Designing a minibinder against a Bacteroidota anti-sigma factor antagonist

How can one small protein cover oily side chains while also satisfying the polar groups around them? This site on an anti-sigma factor antagonist from Bacteroidota poses that problem: its helices and loops mix leucine, isoleucine, methionine and phenylalanine with serines and charges of both signs.

Target sequence: MVLSFEGSLDTGTASFAEAEINKHINAHSKVIFNLDQTKFVSSAGLRVFLATAKKMLGLGGSLKICNANEVVTEILDMSGFSSIMDVQPDLDAAMAAFA

Starting binder, 70 residues: SPRVREVPVIYGYGAARRMLRAIARALEENPPDAFPYDIRFSLDPNGLLVVAVRDLRTGDTVIYRFERDQ

The predicted pose of the binder on its target:
Amino acid sequence: MVLSFEGSLDTGTASFAEAEINKHINAHSKVIFNLDQTKFVSSAGLRVFLATAKKMLGLGGSLKICNANEVVTEILDMSGFSSIMDVQPDLDAAMAAFA
Amino acid sequence: SPRVREVPVIYGYGAARRMLRAIARALEENPPDAFPYDIRFSLDPNGLLVVAVRDLRTGDTVIYRFERDQ
């Protein structure tokens, strides 16, 4: 299952994003966040990513991220978030990693 | 009225990494009303990491810039 984020994850969009995510995750869910349209991440966006990763872990599911631009990639790396989830270069790589 | 303040450039990836990890931990441990900050991350034209911390209680913003040492 692929969830794409358009624009930025910020205070104005985070609640909608979290609601959409929660509609689709369940036990053993395989979820890909496609960030190809995401220019930057705010603290609200990081909160959504952290909450989702934690929930997926509790449900026995798997979460992958792909297509992060340079700044998003560095934020995920510096925050230690990339050690919690599988960051892949593009959608094909993320899908292949689930295979 | 809200203020914007810039901190002098901070040198070293270690400082940036420590700040980002502290932010991530705070977000994980606290609901939004207990951590009332809107924090935005970007790169400036010179490639410095910019962290803009907006205090939602006052509207004040502090801007941090970190030199990437490579």

Every structure and outcome here comes from computational prediction, not measurement. Each round makes its replacements in the best design so far and is compared with that design. Replacements carry forward only where stated.

1. In the binder's helix, Leu20 touches target Ile75, Met78 and Ser79, and Arg21 touches Ser79. Phe41, on its second strand, meets target Ser42, Leu46 and Ile75. What happens with Leu20→Asn, Arg21→Asn and Phe41→Ile together? Result: The design is a far poorer predicted binder. It cannot be placed reliably on the target, so its contacts are unknown. Lost hydrophobic surface is a plausible cause, but no single replacement can be blamed.

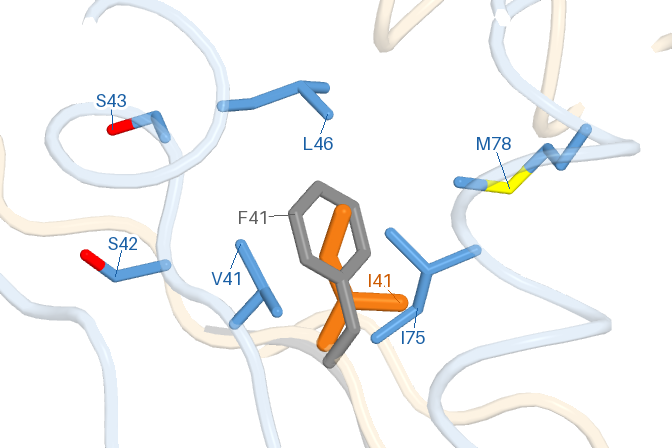
Phe41→Ile is shown near target Ser42, Leu46 and Ile75, with the old side chain gray, the new one orange and target residues blue. In every panel, a dashed line is a polar contact in that particular model; only those that persist from model to model count as bonds in the text.

2. Binder Leu27, in the helix, rests against target Ser43 and Leu46, while its backbone hydrogen-bonds to Arg47. What does Leu27→Ile do? Result: Predicted binding is about the same. Isoleucine keeps those contacts and also leans on Arg47, while binder Phe41 gains packing and a backbone hydrogen bond with target Val41. Either aliphatic shape seems to fit.

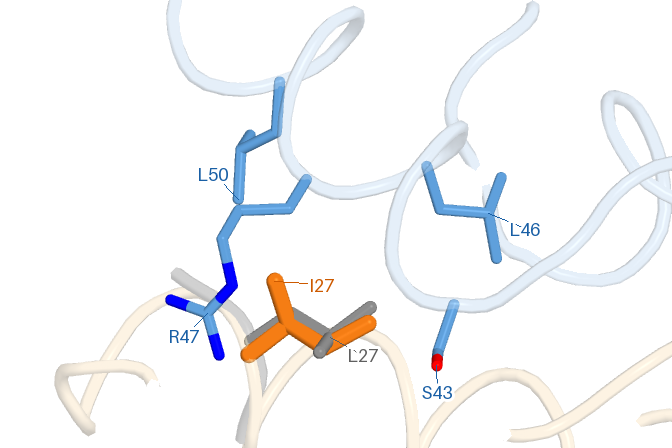
Leu27→Ile is shown with target Ser43, Leu46, Arg47 and Leu50.

3. Binder Arg21 lies against target Ser79. Does reversing its charge with Arg21→Glu matter? Result: This is an essentially equivalent predicted binder. Glutamate only grazes target Met78 and Ser79, which suggests that neither the positive charge nor the original contact contributes much.

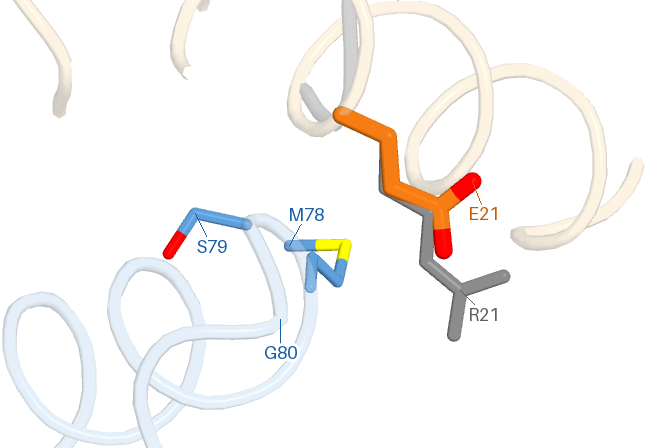
Arg21→Glu is shown with target Met78, Ser79 and Gly80.

4. Binder Leu27 meets target Ser43, Leu46 and Arg47. How does an aromatic ring, Leu27→Phe, fare there? Result: It makes a poorer predicted binder. The ring adds packing against target Arg47 and Leu50, but binder Tyr37 loses its backbone hydrogen bond to target Ser43. The larger, rigid side chain may disturb its neighbours even as it reaches more of the target.

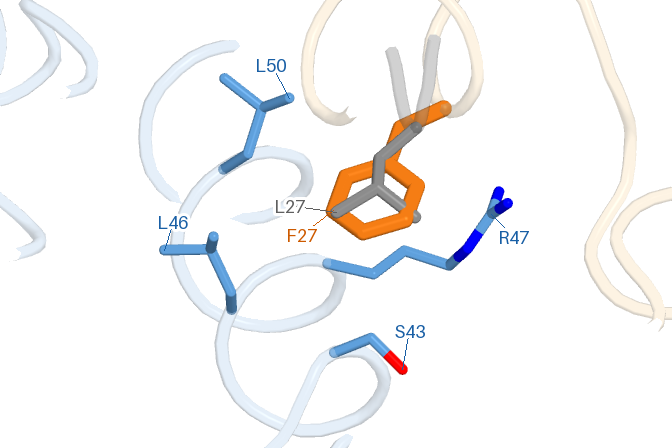
Leu27→Phe is shown with target Ser43, Leu46, Arg47 and Leu50.

5. On the binder's second strand, Tyr37 and Ile39 hydrogen-bond through their backbones to target Ser43, which Ile39 also presses against. Binder Arg21 touches target Ser79. What follows from Arg21→Ile, Tyr37→Ser and Ile39→Gln? Result: Together they give a poorer predicted binder. Gln39 adds a hydrogen bond to Ser43, but Ile21 and Ser37 hardly reach the target, and binder Leu27 loses target Leu46. The polar gain may not repay the lost packing, though the three effects cannot be separated.

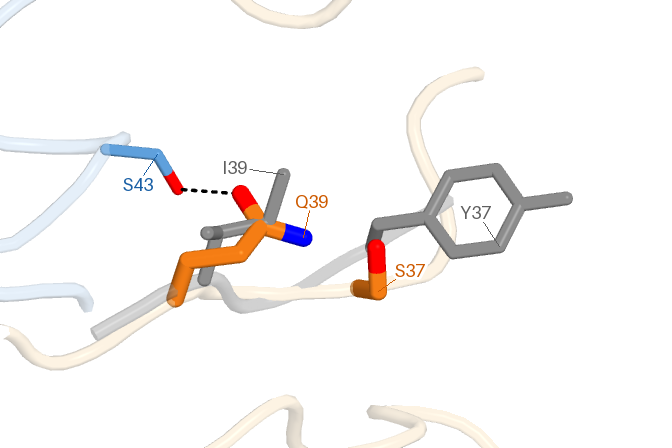
Ile39→Gln and Tyr37→Ser are shown with target Ser43.

6. Binder Arg17, in the helix, forms a salt bridge with target Asp77 and touches Met78. What is the effect of Arg17→Tyr? Result: The predicted binder is neither clearly better nor poorer. Tyrosine keeps the Met78 contact without the salt bridge, so that charge pair appears dispensable.

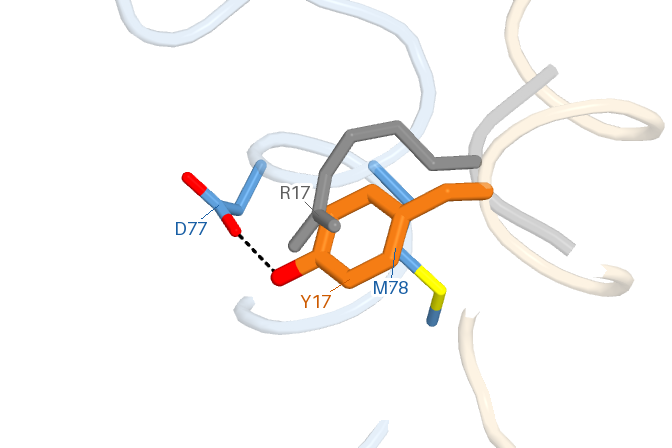
Arg17→Tyr is shown with target Asp77 and Met78.

7. Binder Leu43, on the second strand, sits against target Glu70 and Val71. What does Leu43→Arg bring? Result: The design is a better predicted binder, and Arg43 carries forward. It forms a salt bridge with target Glu74, although binder Arg68 loses its bridge to target Glu70. A long, positive side chain probably suits this acidic patch better than leucine does.

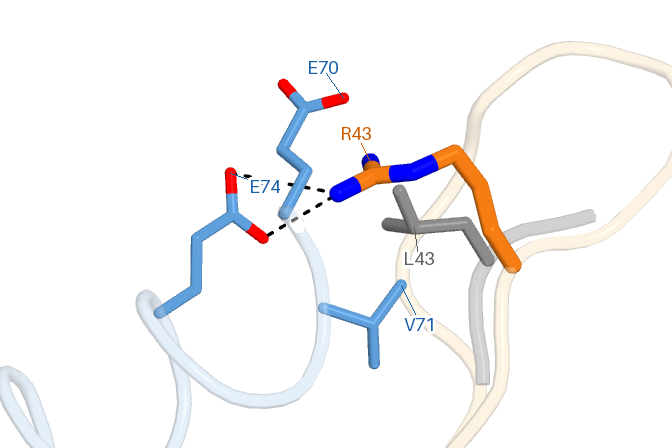
Leu43→Arg is shown with target Glu70, Val71 and Glu74.

8. Binder Leu27 still lies by target Ser43 and Arg47. With Arg43 now in the binder, how does Leu27→Ile fare? Result: Once again, predicted binding hardly changes. Ile27 touches Ser43 and Arg47 and keeps the backbone hydrogen bond, consistent with the two isomers being interchangeable here. Leucine stays.

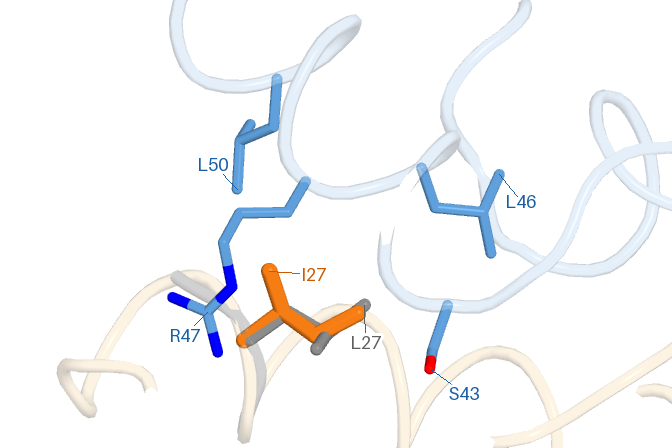
Leu27→Ile is shown beside target Ser43, Leu46, Arg47 and Leu50.

9. Binder Tyr13, in the helix, leans on target Met78. What happens with Tyr13→Ser? Result: A comparable predicted binder emerges. Serine makes no lasting contact with the target, while binder Arg17 gains a hydrogen bond to the backbone of target Asp77 and binder Ala24 meets target Ser79. Either the ring contributes little or such adjustments offset its loss.

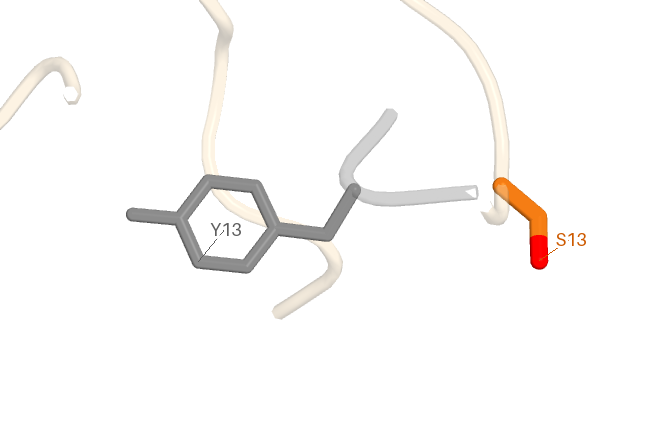
Tyr13→Ser is shown with the old binder laid onto the new pose and no target residue close enough to draw.

10. Binder Leu49, on the third strand, touches target Met78. How does Leu49→Phe compare? Result: It yields a better predicted binder, and Phe49 is kept. The ring touches the same methionine; elsewhere, binder Arg40 gains target Phe40 and binder Ala24 loses target Phe81. Aromatic rings often pack well against methionine, so a snugger fit is plausible, but the contacts alone do not explain the gain.

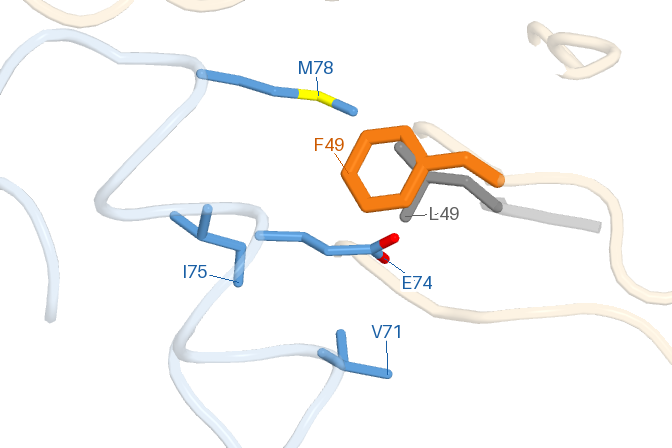
Leu49→Phe is shown with target Val71, Glu74, Ile75 and Met78.

11. Binder Leu27 now nestles among target Ser43, Leu46, Arg47 and Leu50. What does Leu27→Glu do beside that arginine? Result: Predicted binding is far poorer. Glutamate hydrogen-bonds to target Ser43 and the Ala44 backbone, but forms no salt bridge with Arg47 and loses both leucines. Placing a charge against this oily patch probably costs more than the hydrogen bonds return.

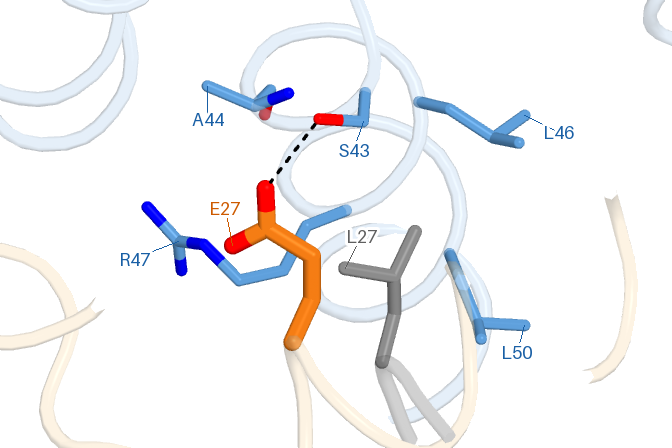
Leu27→Glu is shown with target Ser43, Ala44, Leu46, Arg47 and Leu50.

12. In the binder's helix, Ala24 grazes target Leu50 and Ser79, Leu27 covers target Ser43, Leu46, Arg47 and Leu50, and Glu28 touches Leu50. What about Ala24→Leu, Leu27→Tyr and Glu28→Ile? Result: The combination is a much poorer predicted binder. Leu24 makes only glancing contacts and Ile28 keeps Leu50, while Tyr27 hydrogen-bonds to Ser43 but loses both target leucines. Round 4 makes the ring a suspect, although this round does not isolate it.

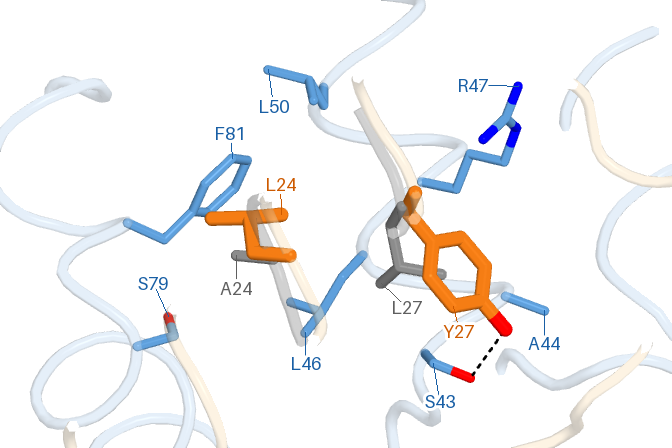
Leu27→Tyr and Ala24→Leu are shown with target Ser43, Leu46, Arg47, Leu50, Ser79 and Phe81.

13. Binder Leu20 contacts target Ile75, Met78 and Ser79; binder Arg21 touches that serine and Ala24 brushes it. How do Leu20→Thr, Arg21→Thr and Ala24→Thr fare? Result: They produce a far poorer predicted binder. Thr24 reaches target Ser79 and Phe81, but Thr20 keeps only Met78 and Thr21 scarcely makes contact. Reduced packing at position 20 and threonine's low helix propensity could both contribute.

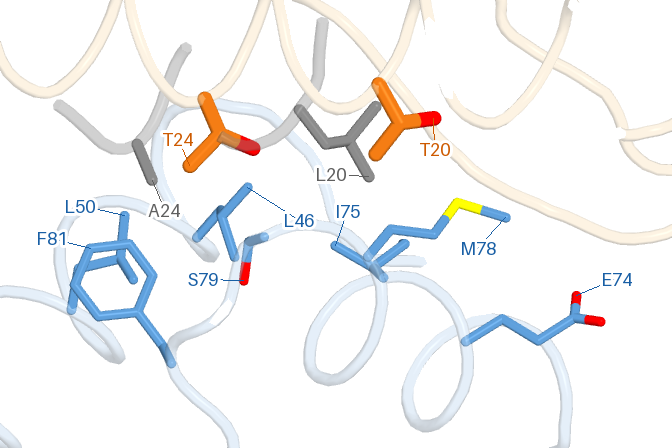
Leu20→Thr and Ala24→Thr are shown with target Leu50, Ile75, Met78, Ser79 and Phe81.

14. Binder Glu6, on the first strand, and Ala22, in the helix, have no lasting target contacts. Asp38, on the second strand, skims target Thr11, Ser42 and Ser43. What comes of Glu6→Leu, Ala22→Leu and Asp38→Glu? Result: Predicted binding stays about level. Glu38 hydrogen-bonds to Thr11 and Ser42 but also approaches target Asp10, so repulsion may cancel any benefit.

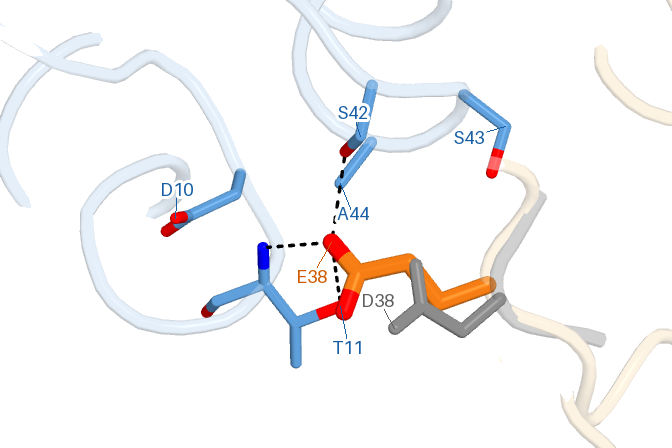
Asp38→Glu is shown with target Asp10, Thr11, Ser42 and Ser43.

15. Binder Ile39 holds target Ser43 through packing and backbone hydrogen bonds. What does Ile39→Asn change? Result: The design becomes a poorer predicted binder. Asparagine keeps those contacts and adds a hydrogen bond to Ser43, yet binder Leu27 loses target Leu46 and Leu50. Together with round 5, this suggests that isoleucine supports the strand and nearby packing better than an amide does.

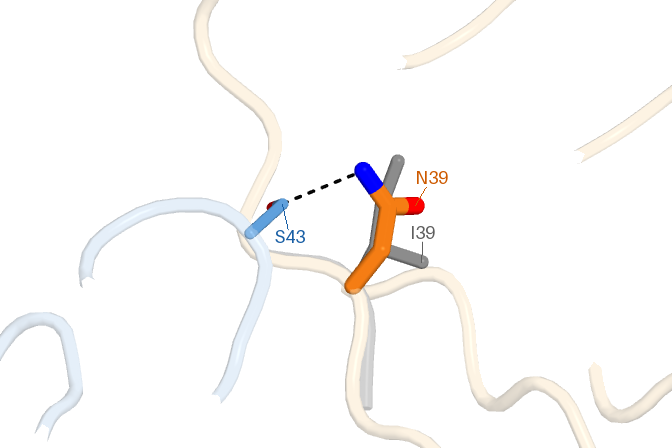
Ile39→Asn is shown with target Ser43.

16. Binder Ser1, at the chain's start, and Arg25, in the helix, make no lasting target contacts, while Glu28 touches target Leu50. What follows from Ser1→Pro, Arg25→Asp and Glu28→Ala? Result: This is a far poorer predicted binder. Ala28 only just reaches Leu50, and the other two still have no steady partner. So small a change in contacts does not explain the drop; aspartate might weaken the helix.

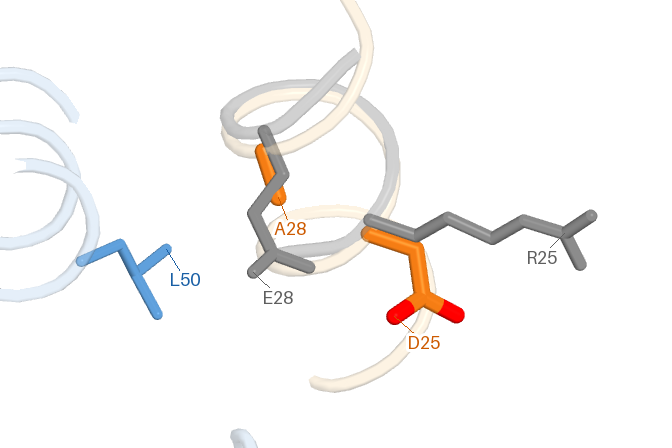
Glu28→Ala and Arg25→Asp are shown with target Leu50.

17. In the best design so far, binder Arg43 forms salt bridges with target Glu70 and Glu74. What is the effect of Arg43→Gly? Result: A much poorer predicted binder follows. Glycine loses the bridges and merely brushes target Val71. This supports the charge pairing inferred in round 7, although glycine may also loosen the strand.

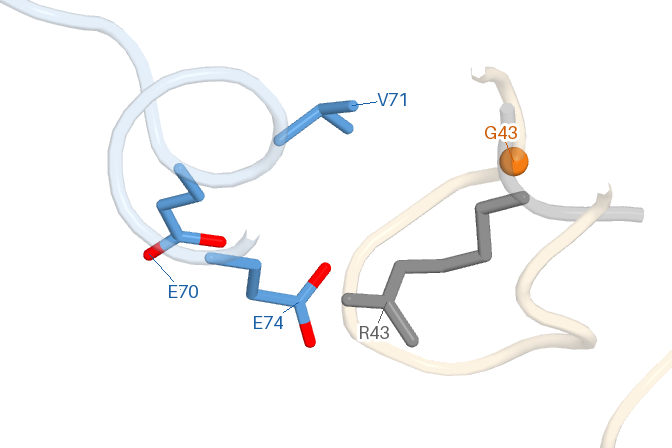
Arg43→Gly is shown with target Glu70, Val71 and Glu74.

18. Along the binder's helix, Ala16 touches target Met78, Leu27 meets target Ser43, Leu46, Arg47 and Leu50, and Glu28 touches Leu50. What about Ala16→Leu, Leu27→Ile and Glu28→Met? Result: The trio makes a better predicted binder, and all three are kept. Leu16 and Ile27 retain their predecessors' partners, while Met28 spans target Leu50, Lys54 and Phe81. Binder Ala24 gains target Ser79 and Phe81, though binder Leu20 loses target Ile75 and Ser79. Wider hydrophobic coverage is a likely reason. Ile27 alone is neutral in earlier rounds, but no replacement here can take sole credit.

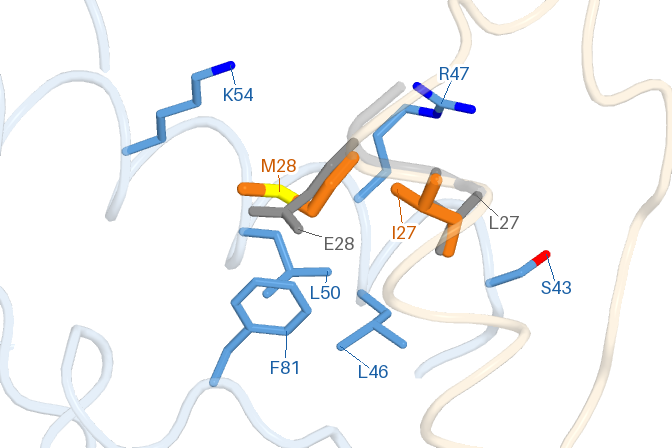
Leu27→Ile and Glu28→Met are shown with target Ser43, Leu46, Arg47, Leu50, Lys54 and Phe81.

The best design overall comes from round 18 and carries Ala16→Leu, Leu27→Ile, Glu28→Met, Leu43→Arg and Leu49→Phe. It is a far better predicted binder than the starting design, and its interface is modelled with confidence.

Final sequence: SPRVREVPVIYGYGALRRMLRAIARAIMENPPDAFPYDIRFSRDPNGLFVVAVRDLRTGDTVIYRFERDQ

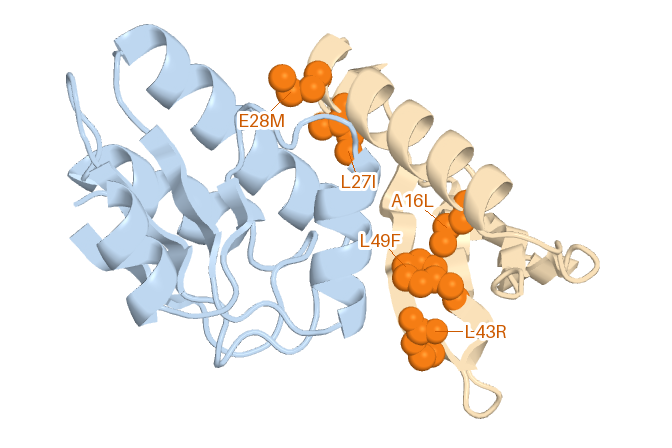
The whole final complex is shown with the target pale blue, the binder pale orange and the side chains that differ from the start as orange spheres.

What does this target want from a binder? The predictions favor a helix with a largely aliphatic face. Binder position 27 suits leucine or isoleucine against target Leu46 and Leu50. Leucines at 16 and 20 cover target Met78, and alanine at 24 and methionine at 28 meet target Phe81, though the evidence for these four comes only from combined replacements. On the binder's strands, the predictions favor isoleucine at 39, with its backbone bonded to target Ser43; arginine at 43, facing target Glu70 and Glu74; and phenylalanine at 49, which ends up against target Val71 and Glu74. Binder Phe41 stays against target Ser42 and Ile75 but is never tested alone.

The predictions disfavor an aromatic ring or a negative charge at binder position 27, an amide at 39, glycine at 43, and sets of replacements that put small polar residues at and around 20. Positions 13, 17 and 21 tolerate the single replacements tried. Across this site, they favor preserving hydrophobic packing over trading it for extra side-chain hydrogen bonds.